The starting design was an 84-residue helical minibinder, modelled with its second and third helices and the loop after them lying against DNA gyrase from Eubacteriales. The target sequence may represent a single domain of that protein.

Target: MSIALRNRREAYDQIEPKRPNRKAMILDVLTSGDPGGMTADEIGEKLVSEGKIPTNSPNFTRPRLTEMKAEGKVMIVGRRPGKSGCNTAVWKVKR

Starting design: DIIIIIIKALNGDLEAIKQLADYNNKLYAKIEQLEIDGKDSETTATATITTAITKIAVKAAKKLGIVKDNYDDDLVDLSKLAAQ

Predicted structure:
């Protein structure tokens, strides 16, 4: 087998297309979802149910919400009990 | 001792990778409380730490070959990696 053939296969196997913009995915869920807003957990579960992400990982959703809040794109509008019974932030797109 | 755990993770210690994931989960809970309390500066600092720890843990997993080198770092479920 030539070196050129091996190199082509390795380059192909190592390249994964970037996912769609992570922030855009979260904003789309917030726009099309509950008009009263959604918690980070609810956003992640909806993305999983839509097949857009493989698992509801906090490192996908929570950092993006924090970044977008700092950018003025989303806001916290309230609190409601999460799975543990502790209040968790409710997020909306900021006008 | 987070620095020792980071060094162990980068040297291929799977338990250390799990410990980094657990630490991040605690920081995410802290970030949510800081956001509710309106403590923006502390929120940003803590979020920066979670980003750094995620990148370190994913780098370690890629070095072990259990995550593909070009896989999106944010889609890696670190808790599932440590369950193997």
């Amino acid at each position: 087998m030539s070196i050129a053939l091996r190199n082509r296969r390795e380059a192909y196997d190592q390249i994964e297309p970037k996912r769609p913009n992570r922030k855009a995915m979260i904003l789309d869920v917030l726009t099309s979802g509950d008009p009263g807003g959604m918690t980070a957990d609810e956003i992640g579960e909806k993305l999983v149910s839509e097949g857009k992400i493989p698992t509801n990982s906090p490192n996908f959703t929570r950092p993006r919400l924090t970044e977008m809040k700092a950018e003025g794109k989303v806001m916290i509008v309230g609190r409601r009990p999460g799975k543990s019974g502790c209040n968790t932030a409710v997020w909306k797109v900021k006008r | 001792d987070i620095i020792i755990i980071i060094i162990k993770a980068l040297n291929g210690d799977l338990e250390a990778i799990k410990q980094l994931a657990d630490y991040n989960n605690k920081l995410y809970a802290k970030i949510e409380q800081l956001e509710i309390d309106g403590k923006d500066s502390e929120t940003t600092a803590t979020a920066t730490i979670t980003t750094a720890i995620t990148k370190i843990a994913v780098k370690a997993a890629k070095k072990l070959g259990i995550v593909k080198d070009n896989y999106d770092d944010d889609l890696v479920d670190l808790s599932k990696l440590a369950a193997q």

All structures and binding outcomes here came from computation, and none was measured.

On the binder's second helix, Tyr28 lay across the target's Pro58, Asn59, Arg62 and Pro63, Glu32 formed a salt bridge with target Arg62, and Glu35 and Ile36 reached the target's strands. Asp40, on the third helix, paired with target Lys69. In the binder's loop, Asp74 paired with target Arg22 and Arg64, and Asp77 hydrogen-bonded to target Thr55.

The mutant N70I/L75W was predicted to be neutral. Binder Leu75 had rested against target Arg19, Ile53 and Phe60, whereas tryptophan met Pro54 instead, and position 70 lost only glancing contacts. A new backbone hydrogen bond from binder Val76 to target Asn59 may have offset the losses. The starting design was retained.

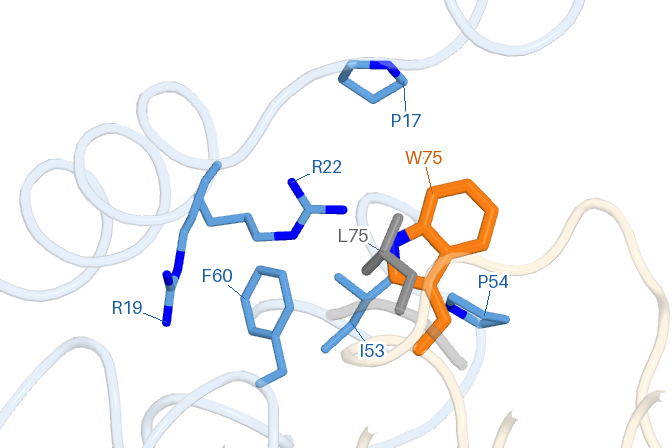
L75W is shown with the old side chain in gray, the new one in orange and target residues, including Arg19, Ile53, Pro54 and Phe60, in blue. In every panel, a dashed line is a polar contact in that particular model; a bond that most other predictions lack is treated as absent in the text.

Y28E/Y71Q left the modelled interaction about as strong as before. The binder traded the broad contact of its Tyr28 ring for a salt bridge from Glu28 to target Arg62, and its pose shifted. Charge pairing may have compensated for lost packing, while binder Tyr71 had little contact to lose.

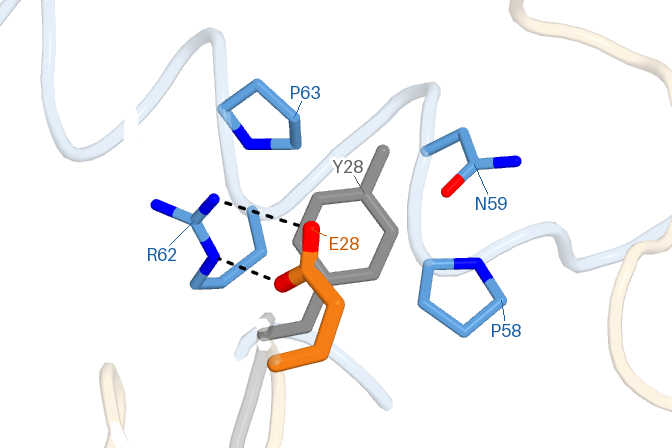
Y28E is shown beside target Pro58, Asn59, Arg62 and Pro63.

E35K/D40A was predicted to weaken binding. The mutant could not be placed reliably, so its contacts were unknown. Alanine could not preserve the salt bridge from binder Asp40 to target Lys69, and Lys35 would bring positive charge near that same lysine, so either change could have been responsible.

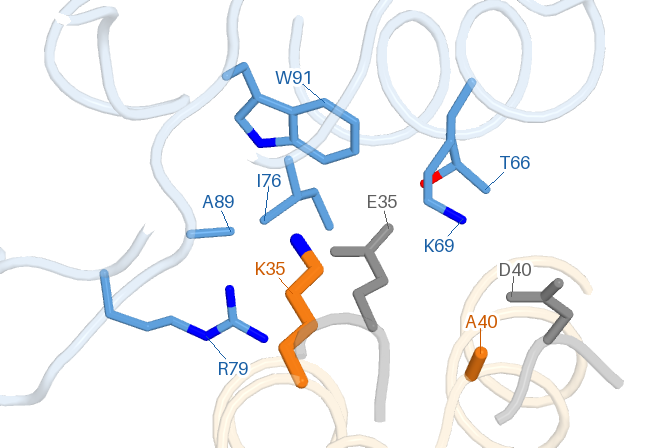
E35K and D40A are shown with target Thr66, Lys69, Ile76 and Trp91.

N70K/D74E made no appreciable difference to predicted binding. Although the pose shifted, binder Glu74 kept the salt bridges to target Arg22 and Arg64, suggesting that these flexible arginines could accommodate an acid of either length. Binder Lys70 found no lasting partner.

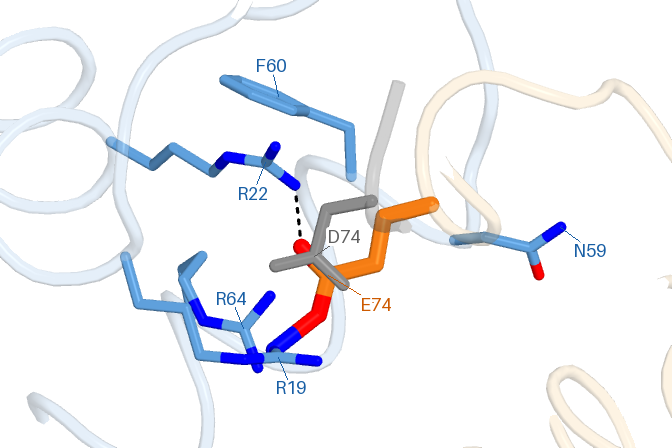
D74E is shown among target Arg22, Asn59, Phe60 and Arg64.

Y28R/L75P was computed to be unfavorable, and no dependable bound structure emerged. Arginine at binder position 28 might have been repelled by target Arg62. Proline at 75 might also have strained the loop while removing the leucine that covered target Ile53 and Phe60.

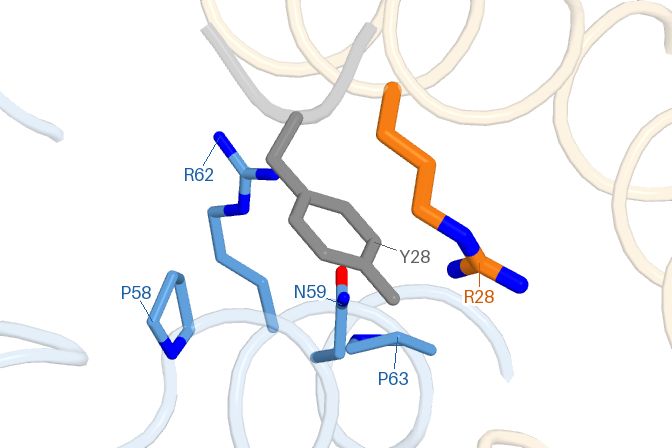
Y28R is shown with target Pro58, Asn59, Arg62 and Pro63.

I36M/T43M was predicted to be neutral. Binder Met36 stayed against target Arg79 and Ala89 but exchanged Thr88 for Ile76. Binder Met43 reached target Thr66 and Lys69, where threonine had only grazed Thr66. The pose shifted, and the added contacts brought no net benefit.

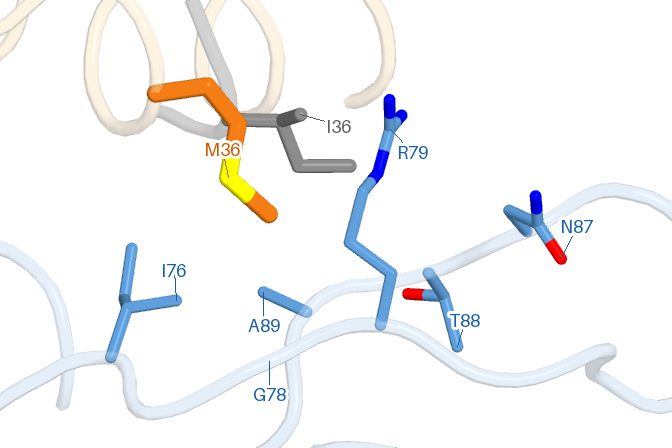
I36M is shown against target Ile76, Arg79, Thr88 and Ala89.

With K68N/L75E, predicted binding was essentially unchanged. In a shifted pose, binder Glu75 lay against target Pro54 and Phe60, perhaps using its methylene groups as a partial substitute for leucine. Binder position 68 lost only a faint contact. The starting design remained the best design so far.

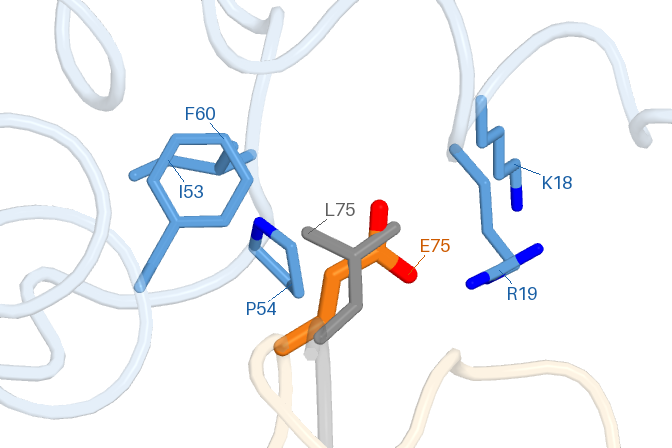
L75E is shown near target Arg19, Ile53, Pro54 and Phe60.

E35L was predicted to strengthen binding greatly. Binder Glu35 had hydrogen-bonded to target Thr66 while lying against the nonpolar Ile76 and Trp91. Leucine gave up that bond, kept both nonpolar neighbors and also touched target Lys69. It probably suited this patch because it could be buried without the cost of stripping water from a charge. Elsewhere, binder Ala47 settled against target Thr66. This mutant became the best design so far.

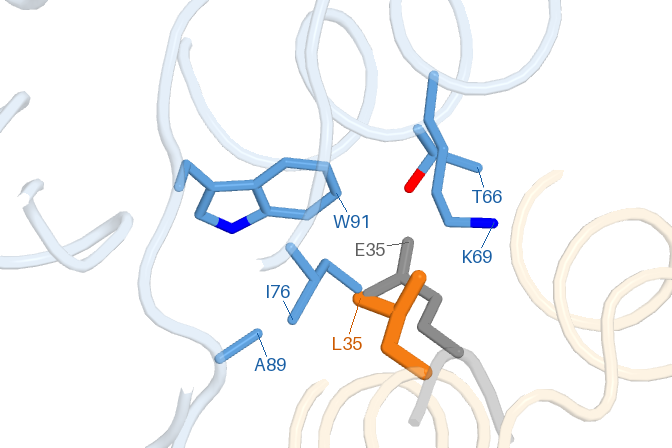
E35L is shown with target Thr66, Lys69, Ile76 and Trp91.

Adding T51N to that design was computed to be neutral. Like the threonine before it, binder Asn51 merely brushed target Pro63, and its amide formed no hydrogen bond across the interface. The change was set aside.

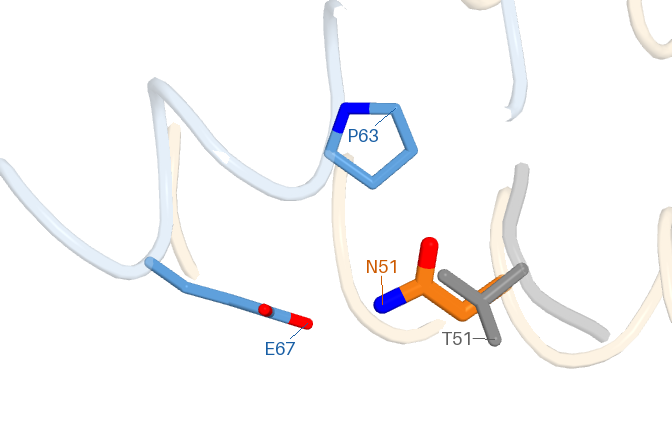
T51N is shown near target Pro63 and Glu67.

The pair A47N/T51N was predicted to be beneficial. Binder Asn47 kept alanine's contact with target Thr66, added Pro63 and hydrogen-bonded to Glu67. One helical turn away, binder Asn51 now hydrogen-bonded to target Arg64 and Glu67. Because T51N alone had been neutral, the gain appeared to require Asn47, either by itself or as part of a polar network with Asn51. Both changes were carried forward alongside E35L.

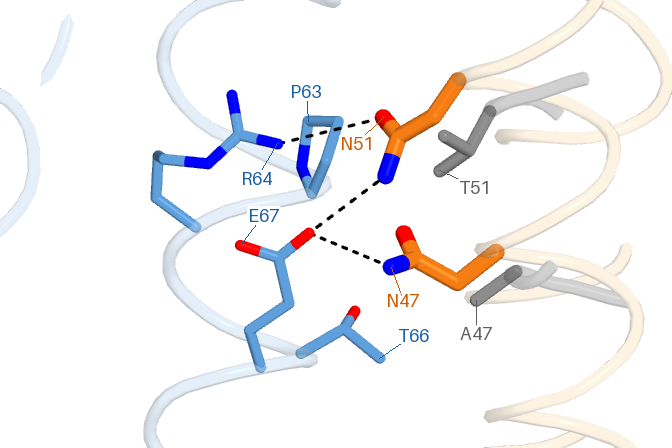
A47N and T51N are shown facing target Pro63, Arg64, Thr66 and Glu67.

A29Q neither strengthened nor weakened the modelled interaction. Neither alanine nor glutamine at this position on the binder's second helix held a persistent contact with the target, which probably explained the indifference. Alanine was kept.

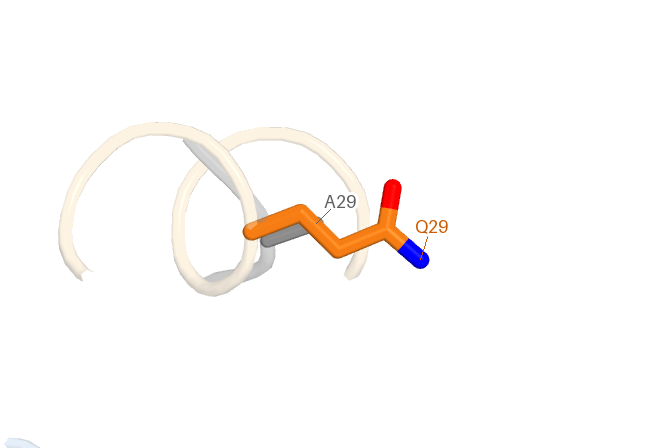
A29Q is shown with no target residue near enough to be drawn.

D40E/L78K was predicted to be strongly deleterious. Binder Glu40 preserved the salt bridge to target Lys69, and Lys78 lost only leucine's light touch on target Asn59, so the local contacts explained little. The binder moved, however, separating its Tyr28 from target Pro58 and Asn59 and its Leu35 from target Trp91. Those losses may have mattered, but they could not be assigned to either change.

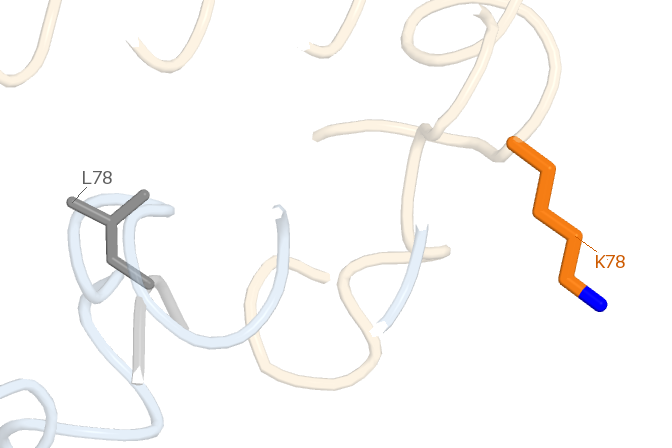
L78K is shown with the old binder laid onto the new pose and no target residue close enough to draw.

With N25L/D72P, the modelled interaction became much stronger. Binder Asn25 had lacked a stable partner, whereas Leu25 lay against the nonpolar ring of target Pro58. Binder position 72 made no sustained contact before or after, although proline may have stiffened the loop. Nearby, binder Leu78 gained a backbone hydrogen bond to target Asn59, while Asp74 let go of target Asn59, Phe60 and Arg64. Neither change was tested alone, and both entered the best design so far.

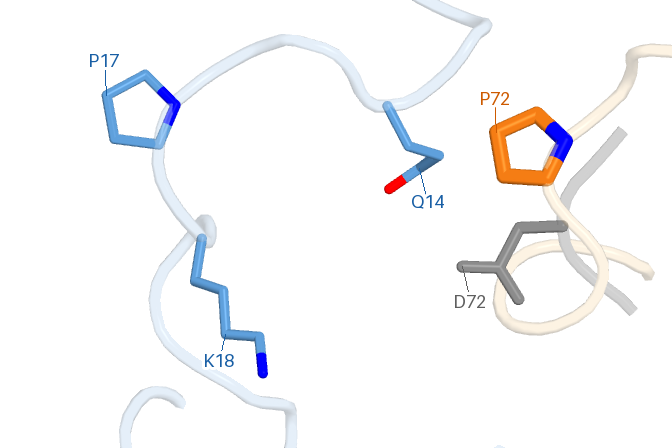
D72P is shown near target Gln14, Pro17 and Lys18.

L75V/L78F was computed to be highly unfavorable. Binder Leu75 had by now spanned target Ile53, Pro54 and Phe60, but the shorter valine reached only Pro54. Binder Phe78 still touched target Asn59 but lacked the backbone hydrogen bond, and Leu25, Asn47 and Asn51 of the binder also lost contacts. Since earlier mutants had tolerated tryptophan and glutamate at 75, lost leucine packing was an uncertain explanation by itself.

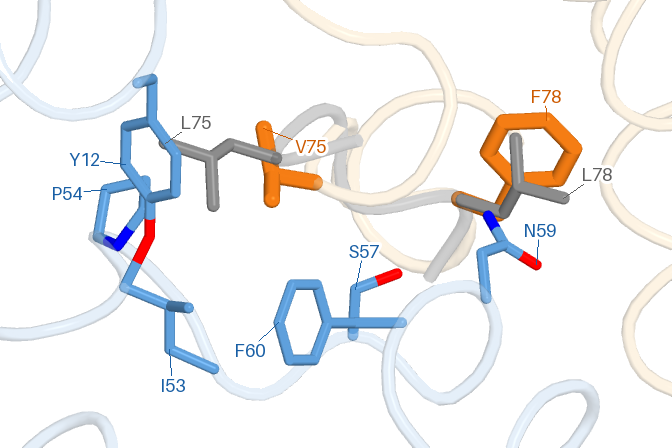
L75V and L78F are shown with target Ile53, Pro54, Asn59 and Phe60.

E32L/D40N was predicted to weaken binding severely, and the mutant had no trustworthy placement on the target. Each change removed a binder acid, Glu32 having paired with target Arg62 and Asp40 with target Lys69. Loss of charge pairing was a plausible cause, though the share of each change was unknown.

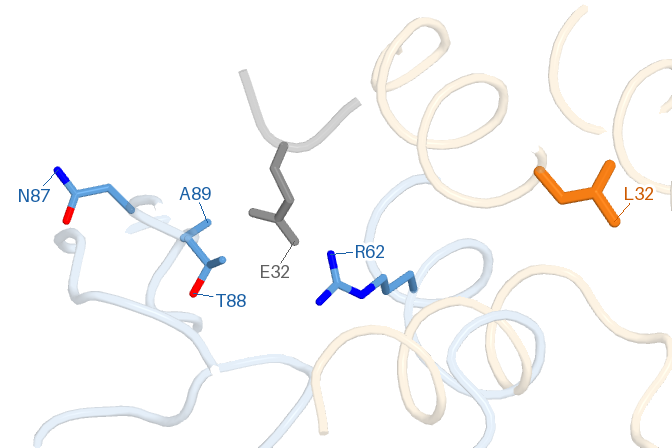
E32L is shown laid onto the earlier design's pose, beside target Arg62, Thr88 and Ala89.

N47H made the modelled interaction much weaker. Binder His47 touched target Arg62 and hydrogen-bonded to Thr66, but asparagine's bond to target Glu67 disappeared. The pose shifted, binder Asn51 lost its bonds to target Arg64 and Glu67, and binder Leu35 left target Lys69. The bulkier ring apparently disrupted the network that the asparagines had shared.

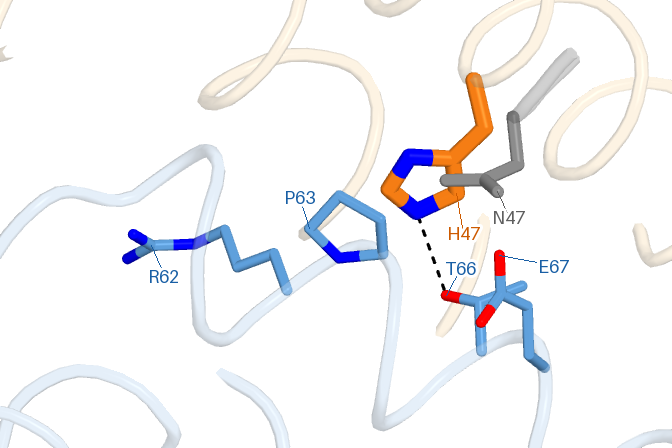
N47H is shown among target Arg62, Pro63, Thr66 and Glu67.

L35W/D77I was predicted to be very deleterious, with no convincing bound arrangement. Tryptophan may have been too large for the space that binder Leu35 filled beside target Ile76 and Trp91. Isoleucine, for its part, could not reproduce the side-chain hydrogen bond from binder Asp77 to target Thr55.

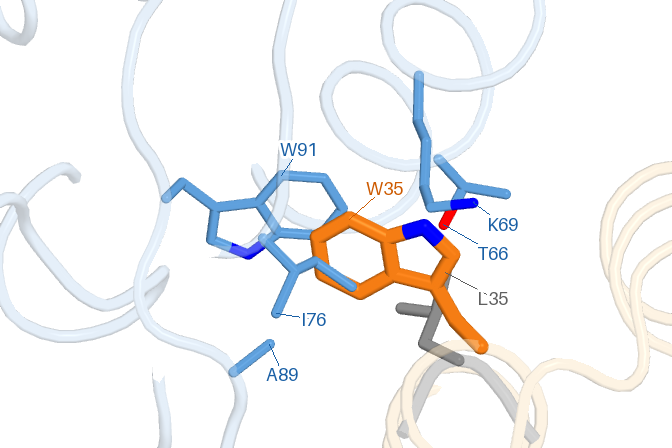
L35W is shown laid onto the earlier design's pose, with target Lys69, Ile76 and Trp91.

L35E/N51T, which restored two starting residues, was computed to be strongly unfavorable. Binder Glu35 regained its hydrogen bond to target Thr66 and even paired with Arg62, but lost contact with Lys69 and Ile76. Binder Thr51 made no lasting contact, and Asn47 lost its bond to target Glu67. This agreed with a preference for leucine at 35 and suggested that the asparagines supported each other.

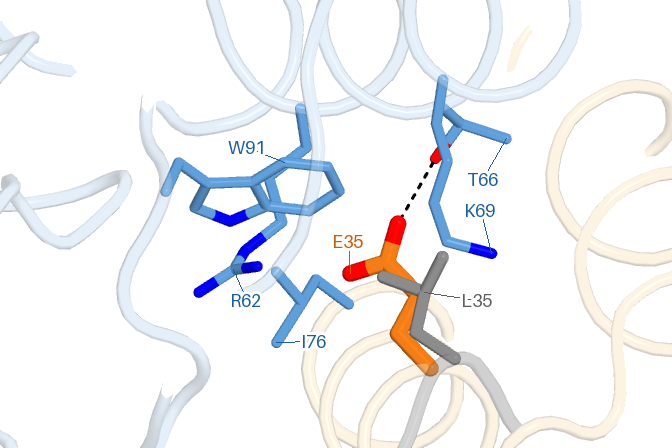
L35E is shown with target Arg62, Thr66, Lys69, Ile76 and Trp91.

D77S was predicted to weaken binding greatly. Binder Asp77 had hydrogen-bonded to target Thr55 and rested against Ser57, whereas serine engaged neither. The pose shifted, taking binder Leu25 off target Pro58 and binder Lys80 off target Thr55. Serine can form hydrogen bonds, but it probably lacked the reach or charge to hold this loop in place.

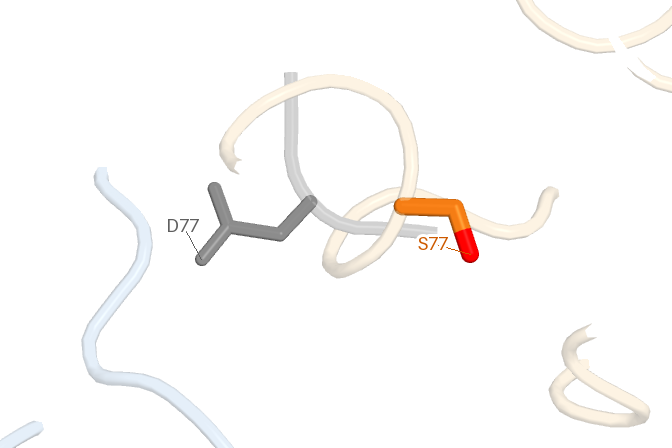
D77S is shown with the old binder laid onto the new pose and no target residue within drawing distance.

The best design overall therefore carried N25L/E35L/A47N/T51N/D72P. It was predicted to bind far more strongly than the starting design, and its interface was modelled with confidence.

Final design: DIIIIIIKALNGDLEAIKQLADYNLKLYAKIEQLLIDGKDSETTATNTITNAITKIAVKAAKKLGIVKDNYPDDLVDLSKLAAQ

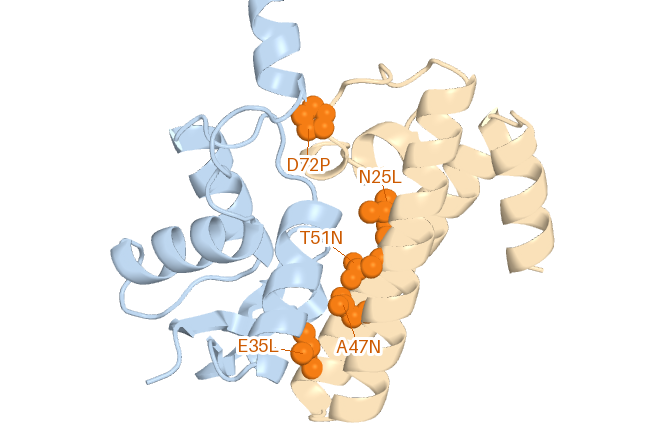
The whole final complex is shown with the target in pale blue, the binder in pale orange and the side chains that differ from the start as orange spheres.

Against this target, the predictions favored a second helix that combined nonpolar packing with a well-placed acid. The clearest preference was for leucine at binder position 35, against target Lys69, Ile76 and Trp91. Binder Leu25 and Tyr28 covered the region around target Pro58, although Leu25 was introduced only together with Pro72, and glutamate was tolerated at 28. Acids at binder positions 32, 40 and 74 matched target Arg62, Lys69 and Arg22. On the third helix, the predictions favored compact amides at 47 and 51, bonding to target Glu67 and Arg64. Further along the binder, they favored Asp77 against target Thr55, with Leu75 beside target Phe60 and the backbone of Val76 and Leu78 engaging target Asn59.

The clearest changes to avoid were histidine at binder position 47 and serine at 77. Paired changes also cautioned against a charged or very bulky residue at 35, arginine at 28, removal of the acids at 32 and 40, and replacement of Leu78.